The problem at this site on a DUF447 family protein from Acidilobus is to cover a hydrophobic patch while accommodating the charged and polar groups around it. Helices supply most of the surface, with leucine, valine and tyrosine side chains close to arginines, an aspartate and a serine. The binder is an 83-residue minibinder.

Target sequence: MIKGAYYEFIAFPCAVDARYSMPLGVLWGDDRTFSVYRSAGLLRFLADRGTLMLLSPSDPLLFVKSVSHSLEHEVEWEPDGCPRLSGLGGIYRCEYRRLKEYPEEVTFSCSLTEVESPHVPYTRAYGCLVELLVLLTKARAGVVESWYVDYARGLRWCVERSTRGLRSYVDAADAILRELEGIVGKSRGRGQGLQGDS

Starting binder sequence: SVEAPKAQRDRNFDEILDILGITDPAERGRYKRQIAAAQTYHEMMAVLLEAMAESFSGLPEKQKPRVISLIADMFILLEKINN

Co-folded model of the target and the binder:
């Protein structure tokens, strides 16, 4: 786990008659915290204190089902309003408490108990750095496309946002990006300086 | 056989640990066991980022590309080990 990074879960409030889920980023700082936009449906099921079940799904398509709200119909629900998530991935019980309110969002603290942990939870930092390395290995092998640099710049910002600017991770992304820019610059783009000029 | 790619992966990771200044045998042993157990890019990246967290940003600028090159080669070697 990267201290200070956001980790991605599917959040289920344990509220009687909620039967609701949505994707939720949890900040893995000194304390675990999360923020909910005031427009997000999750907020109407959160009290000042309560229980939130967090799923790190083994099948990433469960994130898509959560966004579409079909997942709520595919899980069993306990009488206390908590979902039964056994076997679906990493499962954490979050005892939350309202911490601060802002104009656009509400921040909560999260006391976590690990129920199941078959894998490391997902953070965008892992994926975005892996993708940067894949682009670099392709470019080193002479497989270059004009869109690589723009894509890599997006991935570099993904690393910064998901780690809140942690220097070792951002510096690693920048080192990859600099080498990639050098390779793509030598192979020549055309048109806008990307592809048209061979 | 997968033994040659595993040996090269381990040599690359040893050099990364040396560059990062990770010299404690117990700490090195733990990281090396975690690398040997990694079956996916995600698992391997998680170990590498943990090892890099405190010292990568403080490396001489000329050594940062070397660490990145060693990591990129480890990802290629992981493909050979898994296939």
């Amino acid at each position: 786990m990267i201290k200070g990074a956001y980790y991605e879960f599917i959040a289920f409030p344990c509220a009687v008659d909620a039967r609701y889920s949505m994707p939720l980023g949890v900040l893995w700082g000194d304390d675990r915290t999360f923020s909910v936009y005031r427009s997000a449906g999750l907020l109407r099921f959160l009290a000042d204190r309560g229980t939130l079940m967090l799923l790190s799904p083994s099948d990433p398509l469960l994130f898509v089902k959560s966004v579409s709200h079909s997942l709520e119909h595919e899980v069993e629900w306990e009488p206390d309003g908590c979902p039964r998530l056994s076997g679906l991935g990493g499962i954490y019980r979050c005892e939350y408490r309202r911490l601060k309110e802002y104009p656009e969002e509400v921040t909560f603290s999260c006391s976590l108990t690990e129920v199941e942990s078959p894998h490391v939870p997902y953070t965008r930092a892992y994926g975005c750095l892996v993708e940067l390395l894949v682009l670099l290995t392709k470019a080193r092998a002479g497989v270059v496309e004009s869109w690589y640099v723009d894509y890599a710049r997006g991935l570099r910002w993904c690393v910064e946002r998901s780690t809140r600017g942690l220097r070792s991770y951002v510096d690693a992304a920048d080192a990859i990006l600099r080498e990639l820019e050098g390779i793509v610059g030598k192979s020549r783009g055309r048109g806008q300086g990307l592809q048209g000029d061979s | 056989s997968v033994e040659a790619p595993k040996a090269q992966r381990d040599r690359n990771f040893d050099e990364i640990l040396d560059i990062l200044g990770i010299t404690d045998p117990a700490e090195r042993g733990r990281y090396k066991r975690q690398i040997a157990a990694a079956q996916t890019y995600h698992e391997m990246m998680a170990v590498l980022l943990e090892a890099m967290a405190e010292s990568f940003s403080g490396l001489p600028e000329k050594q940062k590309p070397r660490v990145i090159s060693l990591i990129a080669d480890m990802f290629i070697l992981l493909e050979k080990i898994n296939n």

In the starting design, binder helix 3 lies against target Y126, L129, V130 and Y169. The loop after it meets the target around S168, and helix 4 packs on L133, A172 and I176 and forms salt bridges to D171 and R178.

All structures and effects on binding described here come from computation, not from experiment. Each round makes one mutation in the incumbent, the best design so far, and is judged against it.

## Round 1: I71M

I71M, in binder helix 4, is expected to enhance affinity. Both isoleucine and methionine pack on target L133, so no new partner accounts for the gain. The unbranched, flexible methionine may settle against the leucine more easily. The mutation is carried forward.

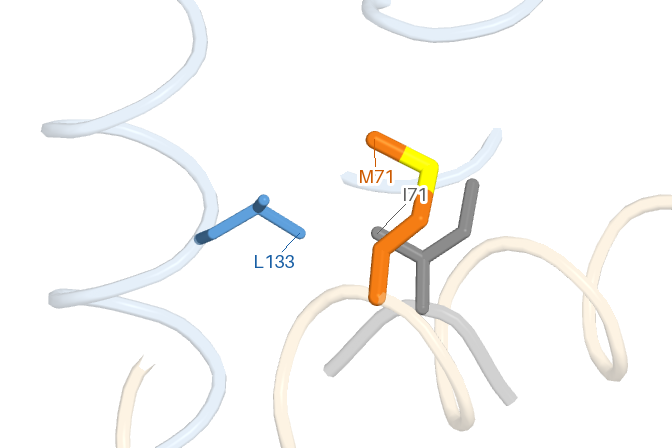
Binder I71M beside target L133, with the old side chain in gray, the new one in orange and target residues in blue. Throughout, dashed lines are the polar contacts of just the one model drawn; a bond that most other predictions lack is treated as absent in the text.

## Round 2: Y41S

The predicted effect of Y41S, in helix 3, is positive. Tyrosine packs on target V130, and the much smaller serine still reaches it. The ring therefore seems unnecessary for this contact, though the contacts do not show why losing it helps. The incumbent now carries S41 and M71.

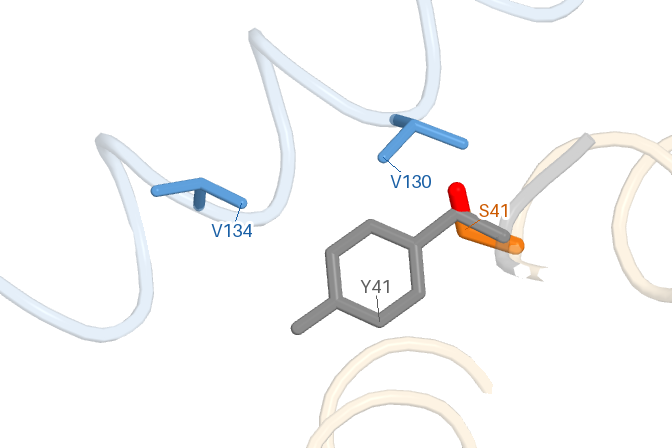
Binder Y41S with target V130 and V134.

## Round 3: F75M

F75M, in helix 4, leaves predicted affinity about the same. Phenylalanine spans target V130 and L133, whereas methionine packs only on L133. A flexible nonpolar chain appears to be an adequate substitute even without the valine contact. With no gain, the incumbent keeps F75.

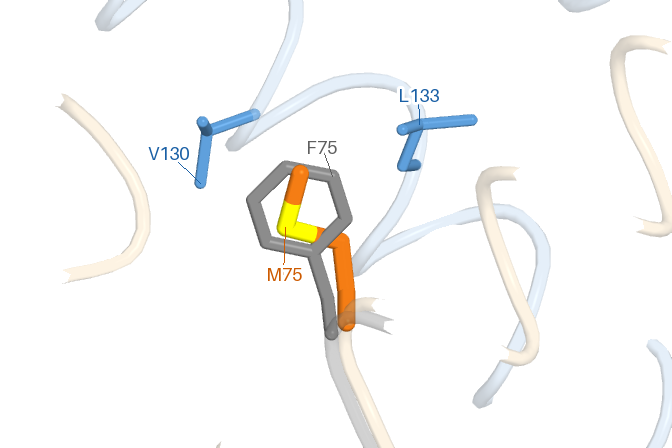
Binder F75M with target V130 and L133.

## Round 4: M71I

M71I restores the original helix 4 residue, now alongside S41, and is expected to make little difference. Methionine packs on target L133, while isoleucine now only grazes it. This tempers round 1: the advantage of methionine may depend on the rest of the binder, or be less secure than it first looked. M71 stays.

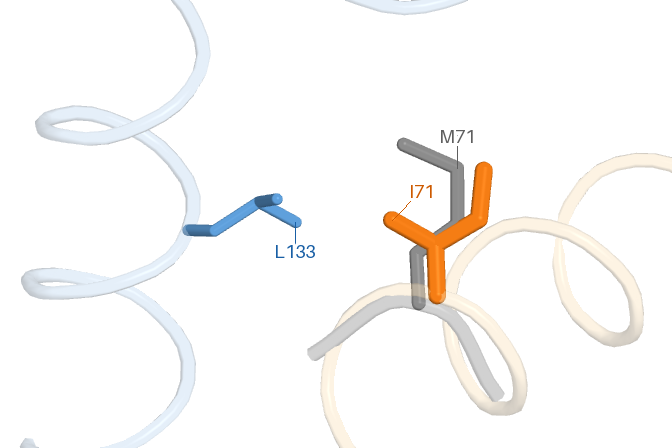
Binder M71I next to target L133.

## Round 5: S57Q

In the loop between helices 3 and 4, S57Q is expected to reduce affinity sharply. Like serine, glutamine packs on target R167 and makes a backbone hydrogen bond to S168, so the contacts leave the loss unexplained. One possibility is that a loop held this close to the target suits a short side chain. S57 is retained.

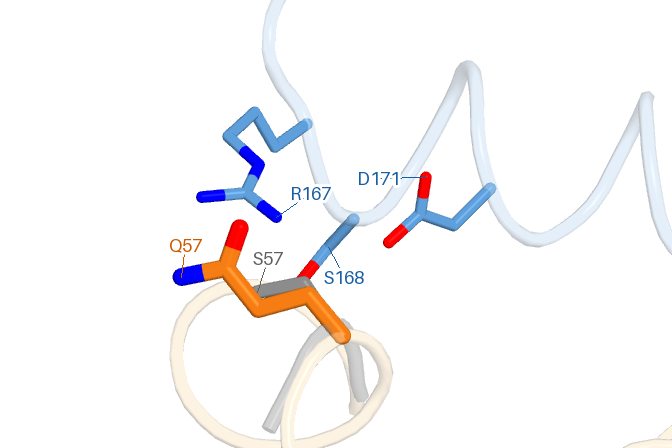
Binder S57Q with target R167, S168 and D171.

## Round 6: F56W

F56W, in the same loop, has a strongly negative predicted effect. Phenylalanine lies across target S168, D171 and A172, where short side chains plausibly let a flat ring approach the helix. The tryptophan variant cannot be placed reliably on the target, so its contacts are unknown. The larger indole may not fit that space, and the incumbent keeps F56.

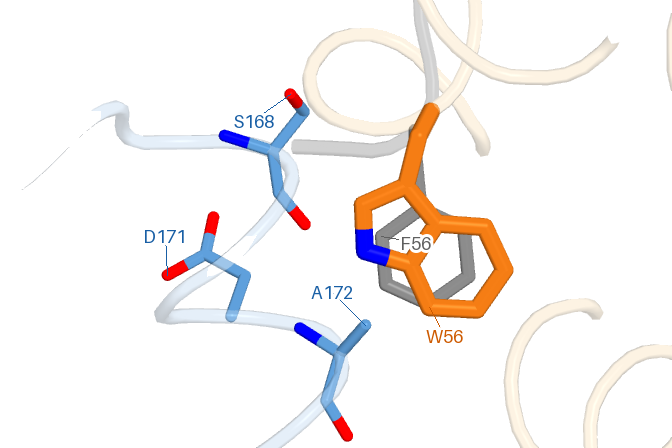
Binder F56W with target S168, D171 and A172.

## Round 7: F75Y

F75Y, in helix 4, is expected to hurt. Tyrosine packs on target V130 and L133 just as phenylalanine does, but brings a hydroxyl to these nonpolar side chains and gains no hydrogen bond to the target. Since methionine is tolerated here, the likely requirement is nonpolar character more than a ring. F75 remains.

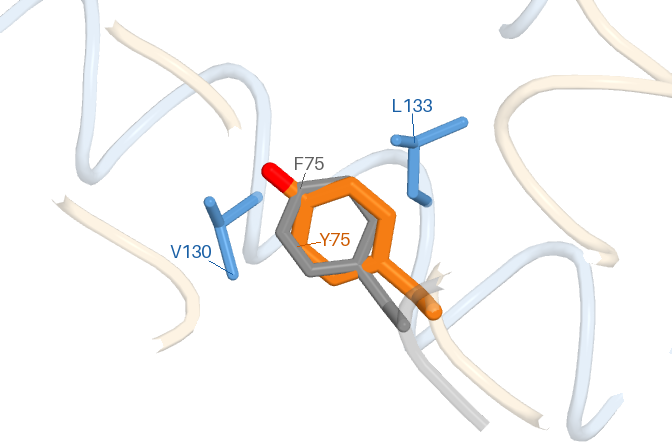
Binder F75Y with target V130 and L133.

## Round 8: A53W

A large drop in affinity is predicted for A53W, late in helix 3. Alanine contributes a backbone hydrogen bond to target S168. Tryptophan keeps it and adds packing on target K3 and Y169, while binder F56 gains its own backbone hydrogen bond to S168. These additions do not explain a loss, although the indole may be awkward to accommodate. The mutation is dropped.

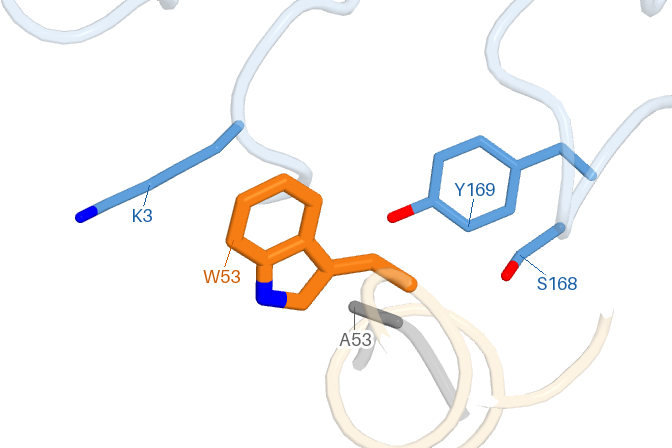
Binder A53W with target K3, S168 and Y169.

## Round 9: F56Q

The loop mutation F56Q is expected to hurt badly. It replaces the ring that covers target S168, D171 and A172 with a flexible polar amide, and no trustworthy bound arrangement emerges. Taken with F56W, this suggests that the position needs both the size and the nonpolar face of phenylalanine. The incumbent is unchanged.

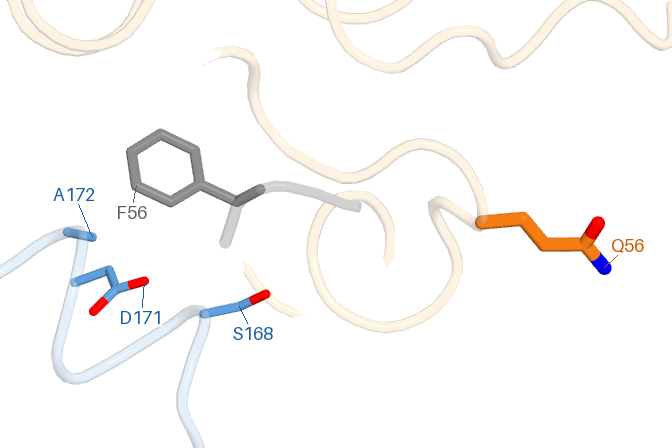
Binder F56Q, with the variant laid onto the earlier design's pose, beside target S168, D171 and A172.

## Round 10: S41P

For S41P, in helix 3, the predicted effect is neutral. Proline packs on target V130 as serine does, and binder F56 again picks up a backbone hydrogen bond to S168. Position 41 is near the start of its helix, where proline's missing amide hydrogen generally matters least. Either compact residue seems to serve, and S41 stays.

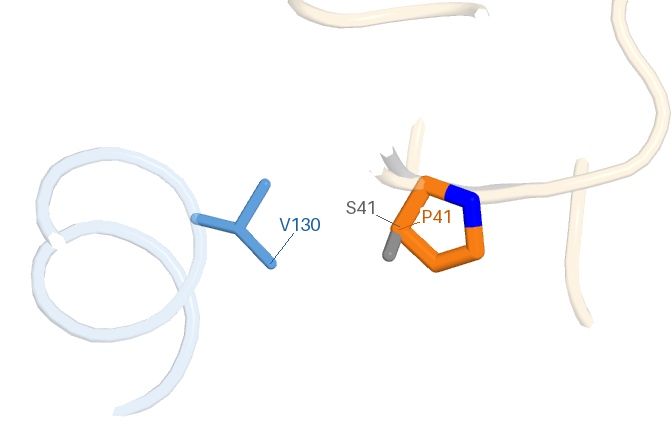
Binder S41P next to target V130.

## Round 11: M45V

M45V, in helix 3, is expected to reduce affinity greatly. Methionine reaches target Y126, L129 and V130, in the middle of the hydrophobic patch. With valine, the model gives no dependable placement of the binder. A short, β-branched side chain probably cannot span the same surface, and it is also less favorable in a helix. M45 is kept.

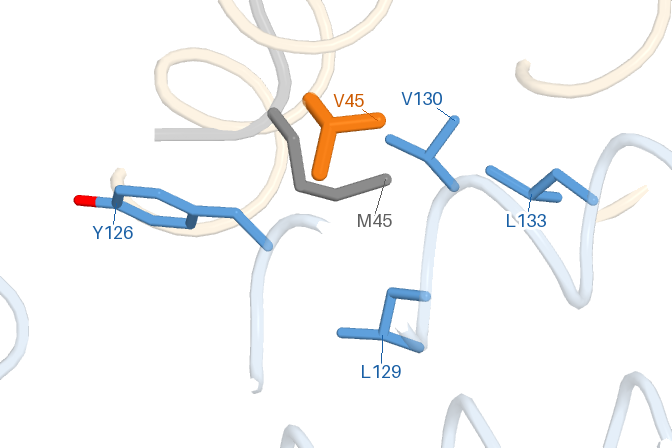
Binder M45V with target Y126, L129, V130 and L133.

## Round 12: A72L

The predicted effect of A72L, in helix 4, is large and negative. Alanine sits in light contact with target L133, T137 and R140. Leucine packs on L136 and T137, but binder M71 loses its contact with L133 and binder I76 loses T137. The extra bulk appears to shift helix 4 at the expense of neighboring contacts, so A72 stays.

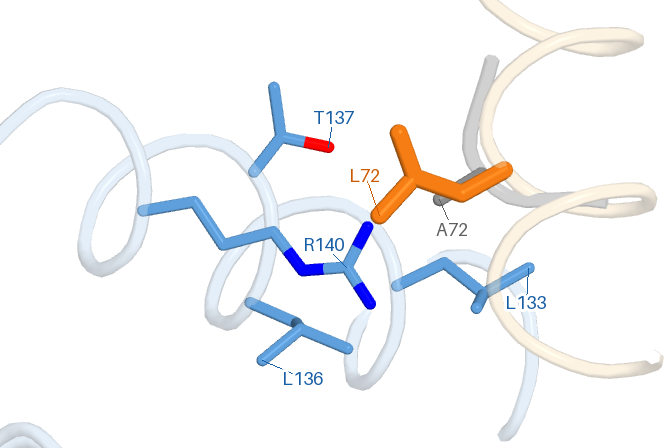
Binder A72L with target L133, L136, T137 and R140.

## Round 13: L49I

L49I, in helix 3, is expected to hurt severely. Leucine packs among target I2, Y126, L129 and Y169 and makes a backbone hydrogen bond to Y169. The position of the isoleucine variant on the target is too uncertain to read contacts from. The two residues are isomers, which points to shape: branching next to the backbone may crowd this spot. The incumbent keeps L49.

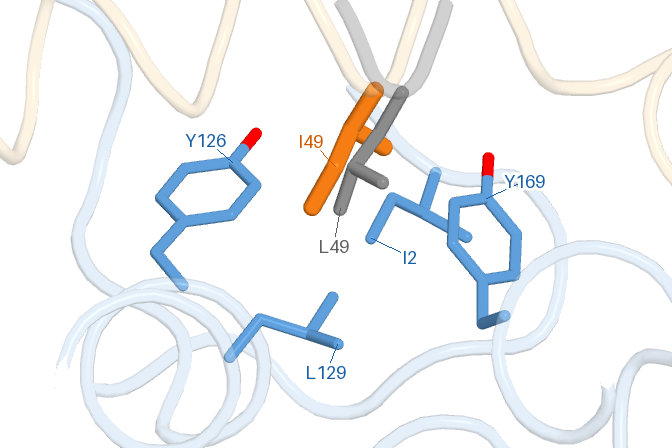
Binder L49I with target I2, Y126, L129 and Y169.

## Round 14: A53Y

Little change in affinity is expected from A53Y, in helix 3. Tyrosine preserves alanine's backbone hydrogen bond to target S168 and adds packing on L166 and Y169, and binder F56 gains the backbone bond to S168 once more. Unlike tryptophan, this ring touches L166 and not K3, so it may find a roomier orientation. The added contacts bring no predicted benefit, and A53 remains.

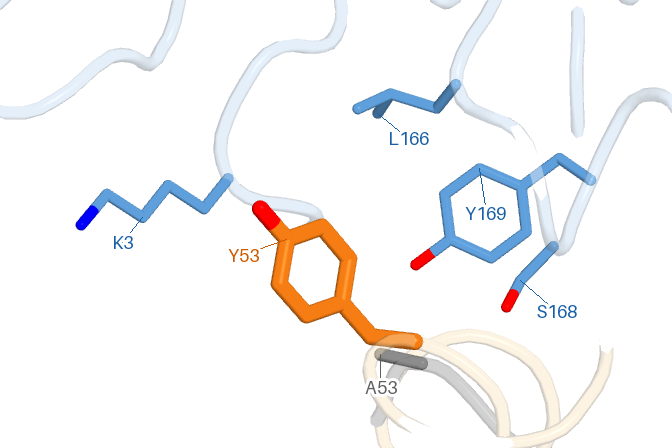
Binder A53Y with target K3, L166, S168 and Y169.

## Round 15: L49A

L49A, in helix 3, is expected to enhance affinity substantially. Alanine gives up leucine's contact with target L129 but still packs on I2, Y126 and Y169 and keeps the backbone hydrogen bond to Y169. Binder M52 also begins to pack on Y169. A tight space would fit all three residues tried: leucine is accommodated, branched isoleucine crowds it, and alanine may let the helix seat better. This variant becomes the incumbent.

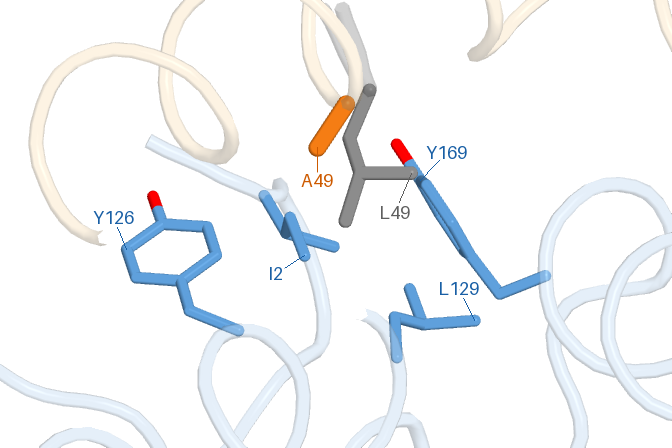
Binder L49A with target I2, Y126, L129 and Y169.

## The resulting design

The best design combines Y41S, L49A and I71M. Its modelled interface is confident, and its predicted binding is far better than that of the starting design.

Final binder sequence: SVEAPKAQRDRNFDEILDILGITDPAERGRYKRQIAAAQTSHEMMAVLAEAMAESFSGLPEKQKPRVISLMADMFILLEKINN

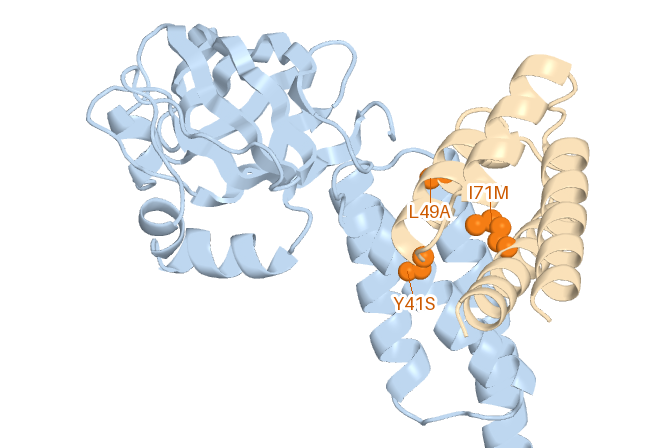
The whole final complex, with the target in pale blue, the binder in pale orange and side chains that differ from the start as orange spheres.

## What the target wants

On binder helix 3, the predictions favor the long, flexible M45 over target Y126, L129 and V130, and a small alanine at 49 against I2, Y126 and Y169. Position 41 does well with serine or proline. Alanine suffices at 53, where tyrosine is tolerated.

In the binder loop, they favor phenylalanine at 56 across target S168, D171 and A172, and serine at 57, with backbone hydrogen bonds to S168.

On helix 4, they favor alanine at 72 and nonpolar side chains facing target L133: phenylalanine or methionine at 75 and, less certainly, methionine at 71. The final model also pairs binder E61 with target R178, K64 with D171 and S69 with R140, and packs H42 on Y122 and Y126 and I68 on A175 and I176, though these positions are untested.

The changes to avoid, by prediction, are β-branched residues at 45 and 49, tryptophan at 53 or 56, glutamine at 56 or 57, leucine at 72 and a hydroxyl on the ring at 75. Across the site, the predictions favor side chains that fit the available space over those that simply touch more of the target.